The target is an Hsp20/alpha crystallin family protein from Halobacteria, a member of the small heat shock proteins. Its binding site consists mainly of beta strands, with a little helix and loop alongside. The binder is a 125-residue nanobody.

Target sequence: MPSATHTTTQFPTRAVHDRSTGRLTVVVDALPAPVDDITVTASSTRVYLRIEQEDTTFERVVSPPVRLEEFTDDREAVYNNGVLTVTVGTERRYGH

Starting nanobody: QVQLVESGGGSVQAGGSLRLSCVASGDISGIHLMGWFRQAPGKEREGVAALLSISAFRYYADSVKGRFTVSLDNAKNTVYLQMNSLKPEDTALYYCAAAANSDELRIGASDYDYWGQGTQVTVSA

Predicted starting complex, target first:
């Protein structure tokens, strides 16, 4: 039996970048995972999501969608009935 | 080894504001995640807001988003919960909590290791 690399699409995830407000919104349908199984972190270069289930771990990494932009310190998460919404600010970074 | 002391609770009419404070003391060098939970009579404890200070990452329950703001004063080791536009359904015992050695945002109560005694918030119609 050949070993196949596969990607599960459990926990549908959408990301929307609003350039006019400089915000990236990531929406995750985390059902049926309980809120205790959800972990989120963010840095200037990524949003990281992890959902732990019995023997499996779902992970997603979202990078700034525009080259030469970074995530700002405007970082929030909201949770409601299995839906996690993560919002981060975006801004242009120049190396100076 | 970590102590959390809440203050600022009280009674207020709907539409009013309160500011809760939570002072952390003891071996707090590894504490980066602090949050607020609440429990109303007959209900399970629920997360209200949290702040992961090392990455400036804030969490809010959907029911309080836009009305409550969590913040931190590093010089005083104090996390605040500013509660505006209070509603009777916000009536609860509010707890401050902290997670040991965490560098990730966690939403569920089981992820928090240290708990205060709670401060009562009562919102009348």
């Amino acid at each position: 039996m050949p070993s196949a690399t596969h990607t599960t699409t459990q926990f549908p995830t959408r990301a929307v970048h609003d350039r006019s407000t400089g915000r990236l919104t990531v929406v995750v349908d985390a059902l049926p995972a309980p809120v205790d199984d959800i972990t989120v972190t963010a840095s200037s270069t990524r949003v990281y999501l992890r959902i732990e289930q019995e023997d499996t771990t779902f992970e997603r990494v979202v990078s700034p969608p525009v080259r030469l932009e970074e995530f700002t310190d405007d970082r929030e998460a909201v949770y409601n009935n299995g839906v996690l919404t993560v919002t981060v600010g975006t801004e242009r970074r120049y190396g100076h | 080894q970590v102590q959390l002391v809440e203050s600022g609770g009280g009674s207020v009419q709907a539409g009013g504001s309160l500011r809760l404070s939570c002072v952390a003391s003891g071996d707090i060098s590894g504490i980066h995640l602090m949050g607020w939970f609440r429990q109303a009579p007959g209900k399970e404890r629920e997360g209200v807001a949290a702040l992961l200070s090392i990455s400036a990452f804030r969490y809010y329950a959907d029911s309080v988003k836009g009305r409550f703001t969590v913040s931190l004063d590093n010089a005083k080791n104090t996390v605040y919960l500013q509660m505006n536009s209070l509603k009777p359904e916000d009536t609860a015992l509010y707890y401050c909590a902290a997670a040991a050695n965490s560098d990730e945002l966690r939403i569920g109560a089981s992820d928090y290791d240290y708990w205060g005694q709670g401060t009562q918030v009562t919102v009348s119609a």

All structures here are computer models, and every outcome is a prediction drawn from them, not a measurement. Residues are numbered sequentially along each chain, not by an antibody scheme. Each round mutates the nanobody's working design, the best so far, and is compared with it.

## Round 1

Q: What does L105F do in CDR3?

A: It underperforms in silico and is dropped. Like leucine, Phe105 packs against target Val40 and makes backbone hydrogen bonds with it. Nanobody Arg58 even gains bonds to target Asp73 and Asp74, so the contacts do not explain the setback.

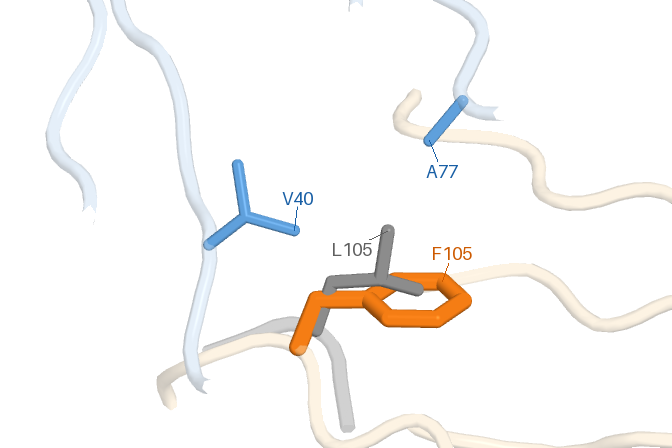
L105F beside target Val40 and Ala77, with the old side chain gray, the new one orange and target residues blue. Here and below, any dashes link polar atoms that lie close in one sampled model; the text follows the consensus of the predictions, so the two can differ.

## Round 2

Q: How do R58K and Y59W fare in CDR2?

A: The pair scores below the working design and is discarded. Lys58 keeps arginine's backbone hydrogen bonds to target Arg75 and Ala77. Trp59 adds a hydrogen bond to Ala77 but loses tyrosine's packing against target Val78 and Tyr79. That loss may matter, though neither mutation is tested alone.

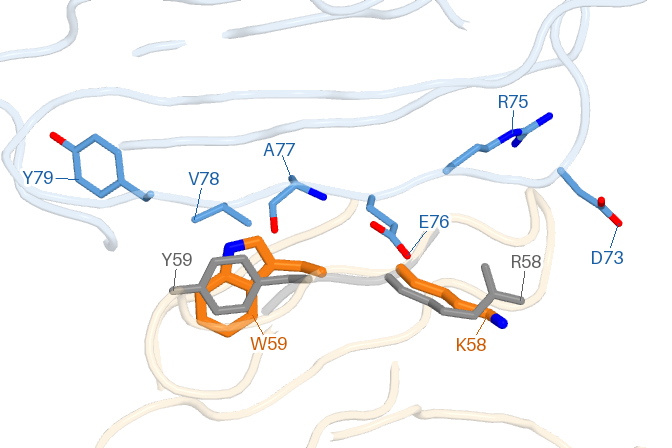
R58K and Y59W near target Asp73 and Arg75 through Tyr79.

## Round 3

Q: What happens when S55A in CDR2 accompanies L105Y?

A: This variant scores far below the working design and cannot be placed reliably. Ser55 binds target Arg75 through its backbone, which alanine could also do. Tyrosine may fit poorly where Leu105 meets target Val40, but the effects cannot be separated.

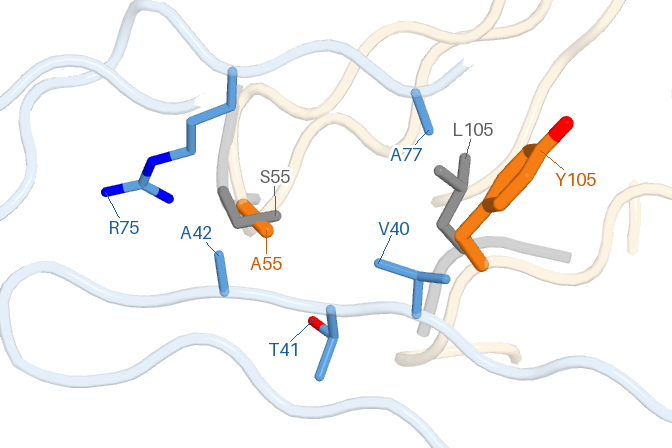
S55A and L105Y with target Val40, Thr41, Ala42, Arg75 and Ala77.

## Round 4

Q: What comes of combining F57N with Y59W?

A: The combination is predicted to destabilize the complex greatly, leaving its arrangement uncertain. In the working design, CDR2's Phe57 lies across target Val40, Thr41, Ala42, Arg75, Glu76, Ala77 and Val86. Small, polar asparagine probably cannot cover that surface, although Trp59 may share the blame.

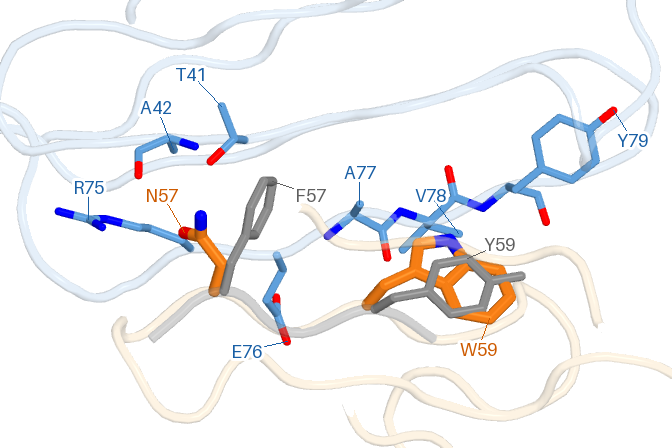
F57N and Y59W laid onto the earlier pose, near target Thr41, Ala42 and Arg75 through Tyr79.

## Round 5

Q: How does R58T perform alongside S110Y in CDR3?

A: The pair outperforms the working design in silico, and both mutations carry forward. Thr58 retains the backbone pairing with target Arg75 and Ala77 and adds a hydrogen bond to Arg75's backbone. Where Ser110 only hydrogen-bonds to target Asp36, Tyr110 bonds through its backbone and also packs against it.

Nanobody Tyr60 gains backbone pairing with target Tyr79, while Tyr59 loses touch with target Val78. Threonine suits beta strands and tyrosine offers more surface, so either could be responsible.

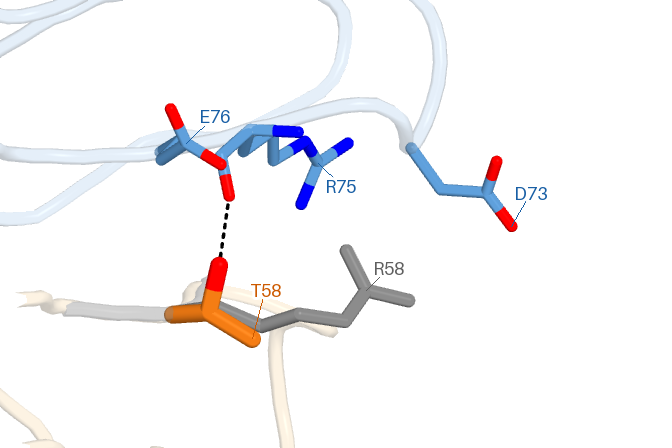
R58T beside target Asp73, Arg75 and Glu76.

## Round 6

Q: What follows from F57D with A109N in CDR3?

A: The variant underperforms badly in silico, with no dependable binding geometry. Aspartate puts a charge where Phe57 covers target Val40, Ala42 and Val86, which is probably costly. Ala109 hydrogen-bonds to target Asp36 through its backbone, and asparagine's effect there is unknown.

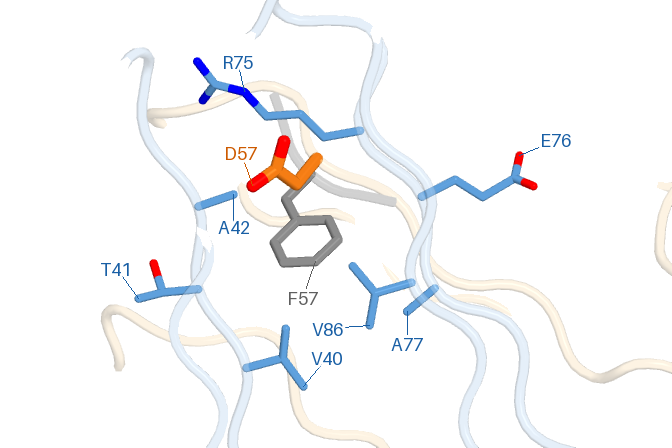
F57D laid onto the earlier pose, among target Val40 through Ala42, Arg75 through Ala77, and Val86.

## Round 7

Q: Where do Y59F and L105N leave the design?

A: It scores far below the working design, and its placement is unresolved. Phenylalanine keeps the ring that Tyr59 rests against target Ala77 and Tyr79, losing only the hydroxyl. Asparagine makes a hydrophobic contact with target Val40 polar, which seems the larger disturbance but is not tested separately.

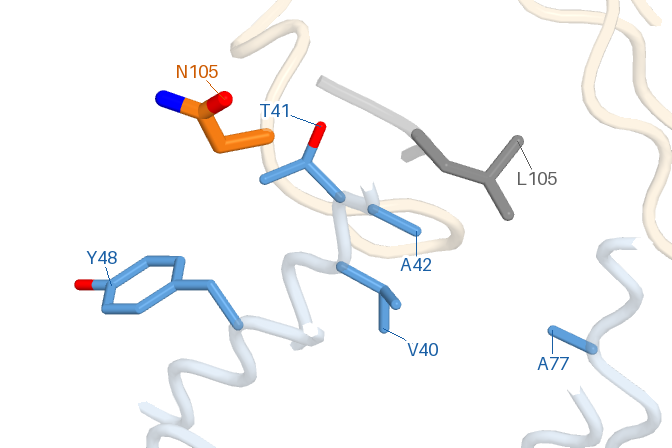
L105N laid onto the earlier pose, near target Val40, Thr41, Ala42, Tyr48 and Ala77.

## Round 8

Q: What is the effect of Y59E alone?

A: A large destabilization of the complex is predicted, and no trustworthy arrangement emerges. Flexible, charged glutamate is presumably a poor substitute for the ring that packs against target Ala77 and Tyr79.

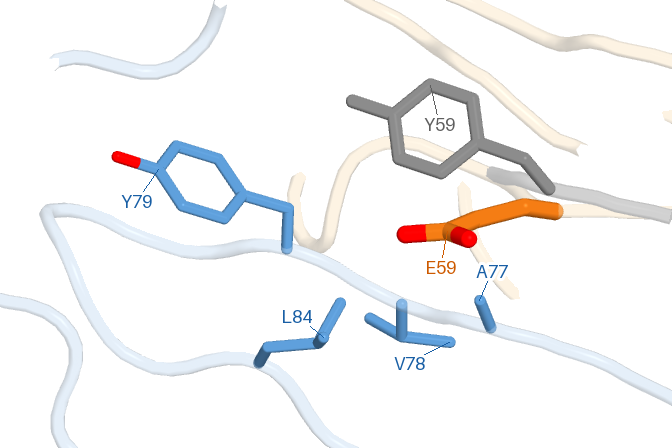
Y59E laid onto the earlier pose, beside target Ala77, Val78, Tyr79 and Leu84.

## Round 9

Q: How does L105V compare?

A: It scores far below the working design, and the model cannot settle the nanobody's position. Valine is still hydrophobic, but is shorter and branches closer to the backbone. Since the larger phenylalanine also falls short, the spot beside target Val40 appears to select for leucine's shape.

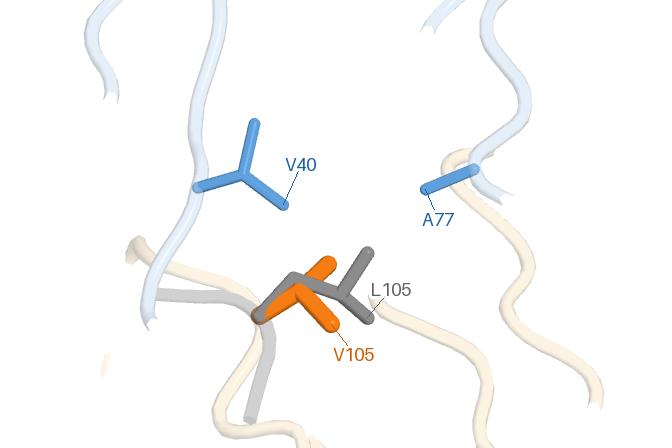
L105V next to target Val40 and Ala77.

## Round 10

Q: What if Y59R is paired with L105V?

A: Together they underperform heavily in silico, again without a credible placement. Arginine replaces the aromatic contact with target Ala77 and Tyr79. Valine alone already does comparable harm near target Val40, so this shows only that Arg59 does not rescue it.

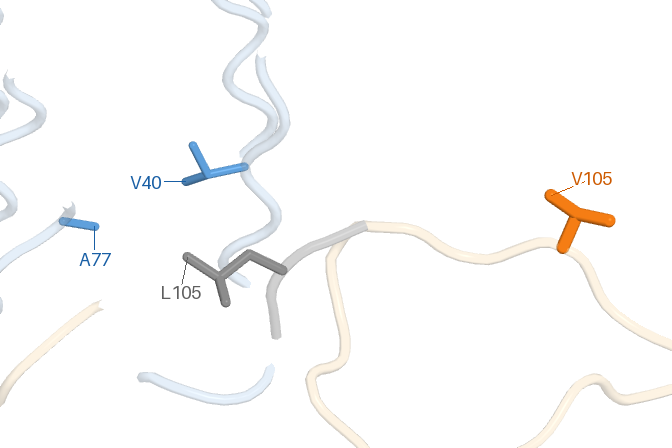
L105V laid onto the earlier pose, by target Val40 and Ala77.

## Round 11

Q: What do S55D and T58I do to CDR2?

A: They are predicted to destabilize the complex severely, and the new contacts cannot be read. Isoleucine lacks the threonine hydroxyl that probably bonds to target Arg75's backbone. Arg58 manages without that bond in the starting design, however, so isoleucine's shape or the charge introduced at Ser55, another Arg75 partner, may also matter.

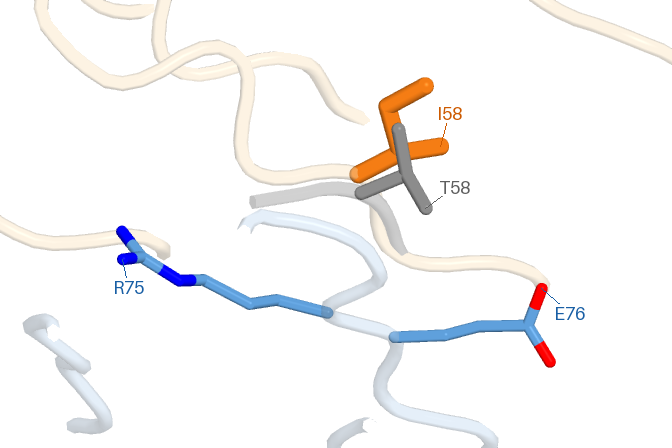
T58I laid onto the earlier pose, alongside target Arg75 and Glu76.

## Round 12

Q: What does the larger ring of F57W bring?

A: The variant scores far below the working design, with its binding geometry in doubt. Phe57 sits between the target strands carrying Val40 and Arg75, and tryptophan may be too bulky there. Aromatic character alone is evidently not enough.

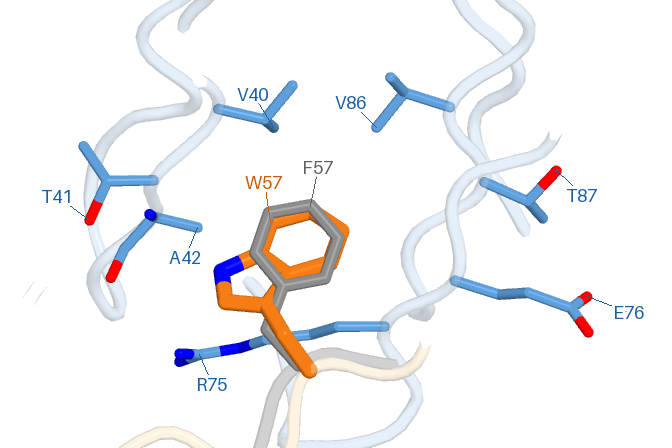
F57W among target Val40 through Ala42, Arg75, Glu76, Val86 and Thr87.

## Round 13

Q: How do E104Q and Y110R play out in CDR3?

A: They underperform in silico and are not kept. Neutral Gln104 packs against target Thr39 and Thr41 but gives up glutamate's salt bridge to target Arg50. Arg110 stays against target Asp36 and gains a salt bridge to target Asp37.

Nanobody Tyr59 regains target Val78, while Tyr60 and Asp62 lose backbone pairing with target Tyr79. The losses may outweigh the gains, but neither mutation can be singled out.

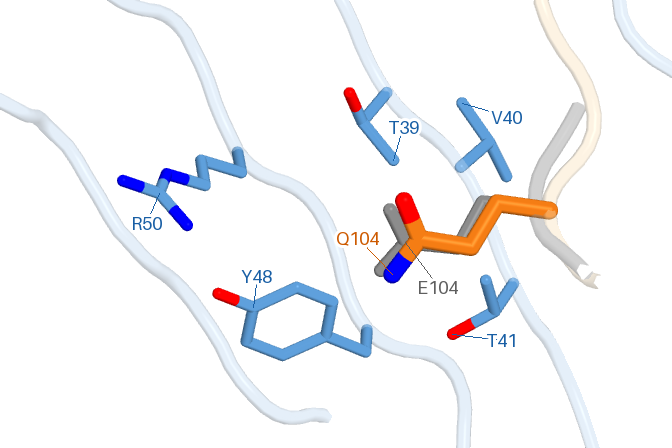
E104Q near target Thr39, Val40, Thr41, Tyr48 and Arg50.

## Round 14

Q: What results from I107F and A109P in CDR3?

A: The pair is predicted to stabilize the complex and joins the working design. Ile107 touches target Val35, whereas Phe107 reaches a hydrophobic patch of target Ile38, Val40, Ala77 and Leu84. Pro109 gives up alanine's backbone hydrogen bond and only grazes target Asp36.

Nanobody Asp103 and Glu104 gain hydrogen bonds to target Thr41 and Thr39, respectively. Nanobody Asp111 now packs against Asp36, and Phe57 loses contact with Ala77. Fuller hydrophobic packing or a loop stiffened by proline could explain the gain.

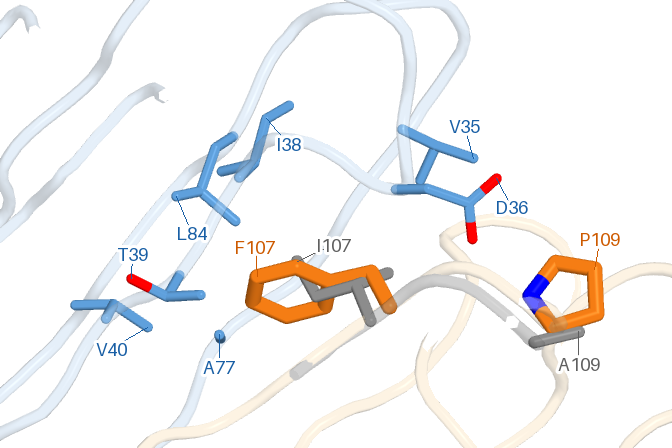
I107F and A109P with target Val35, Asp36, Ile38, Thr39, Val40, Ala77 and Leu84.

## Round 15

Q: What is the result of F57R plus L105I?

A: The variant scores far below the working design and has no convincing placement. Arginine brings charge to Phe57's largely nonpolar seat, while isoleucine shifts the branch point of Leu105 beside target Val40. Either could disrupt packing.

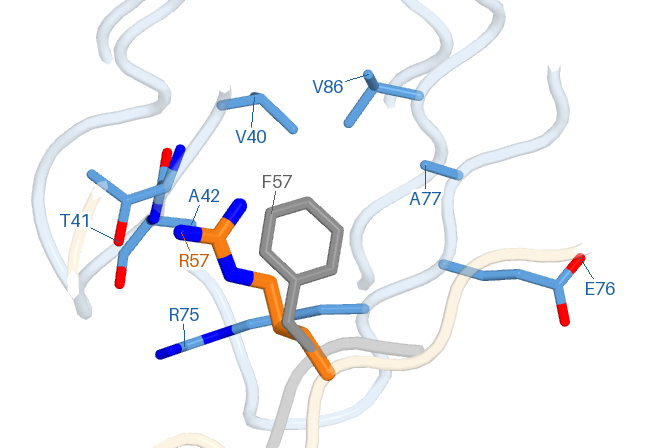
F57R laid onto the earlier pose, near target Val40 through Ala42, Arg75 through Ala77, and Val86.

## Round 16

Q: What does reversing a CDR3 charge with D111R do?

A: It outperforms the working design in silico and is kept. Asp111 presses against target Asp36, bringing negative charges together. Arg111 makes little contact with Asp36 and forms no salt bridge, so the benefit probably comes from relieving repulsion.

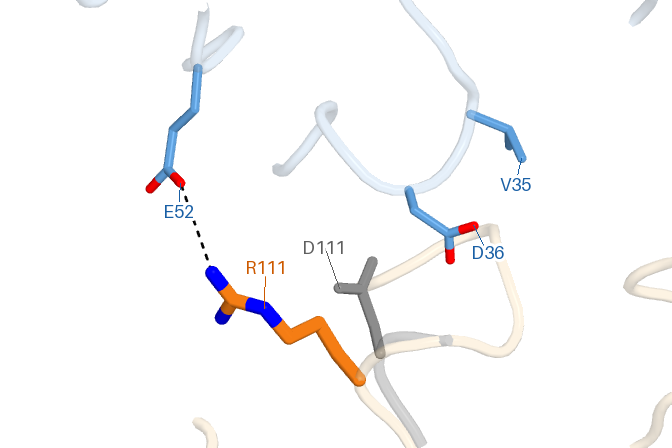
D111R near target Val35, Asp36 and Glu52.

## The final design

The best design carries R58T, I107F, A109P, S110Y and D111R. It scores far above the starting nanobody, and its interface is predicted with confidence.

Final nanobody: QVQLVESGGGSVQAGGSLRLSCVASGDISGIHLMGWFRQAPGKEREGVAALLSISAFTYYADSVKGRFTVSLDNAKNTVYLQMNSLKPEDTALYYCAAAANSDELRFGPYRYDYWGQGTQVTVSA

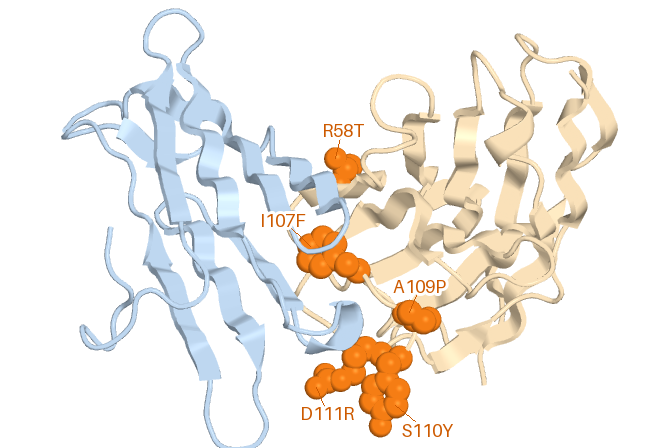
The whole final complex, with the target pale blue, the nanobody pale orange and side chains that differ from the start as orange spheres.

## What this target wants

The predictions favor a binder that pairs backbone to backbone with two target strands. Nanobody Thr58, Tyr60 and Asp62 run along target Arg75, Ala77 and Tyr79, while nanobody Leu105 pairs with target Val40. Well-fitted side chains complete the nanobody's interface: phenylalanine at 57, tyrosine at 59 and leucine at 105. Phe107 on the hydrophobic patch, Pro109, Thr58 and Tyr110 are also favored, though each arrives with a partner mutation.

The modelled charges suggest keeping nanobody Glu104 opposite target Arg50, and Lys65 opposite target Glu76, although the latter is never varied. At nanobody position 111, arginine is preferred to an aspartate crowding target Asp36.

The predictions argue most directly against tryptophan at 57, glutamate at 59, and valine or phenylalanine at 105. Polar or charged replacements for Phe57 and Leu105 also look risky, on evidence from paired mutations.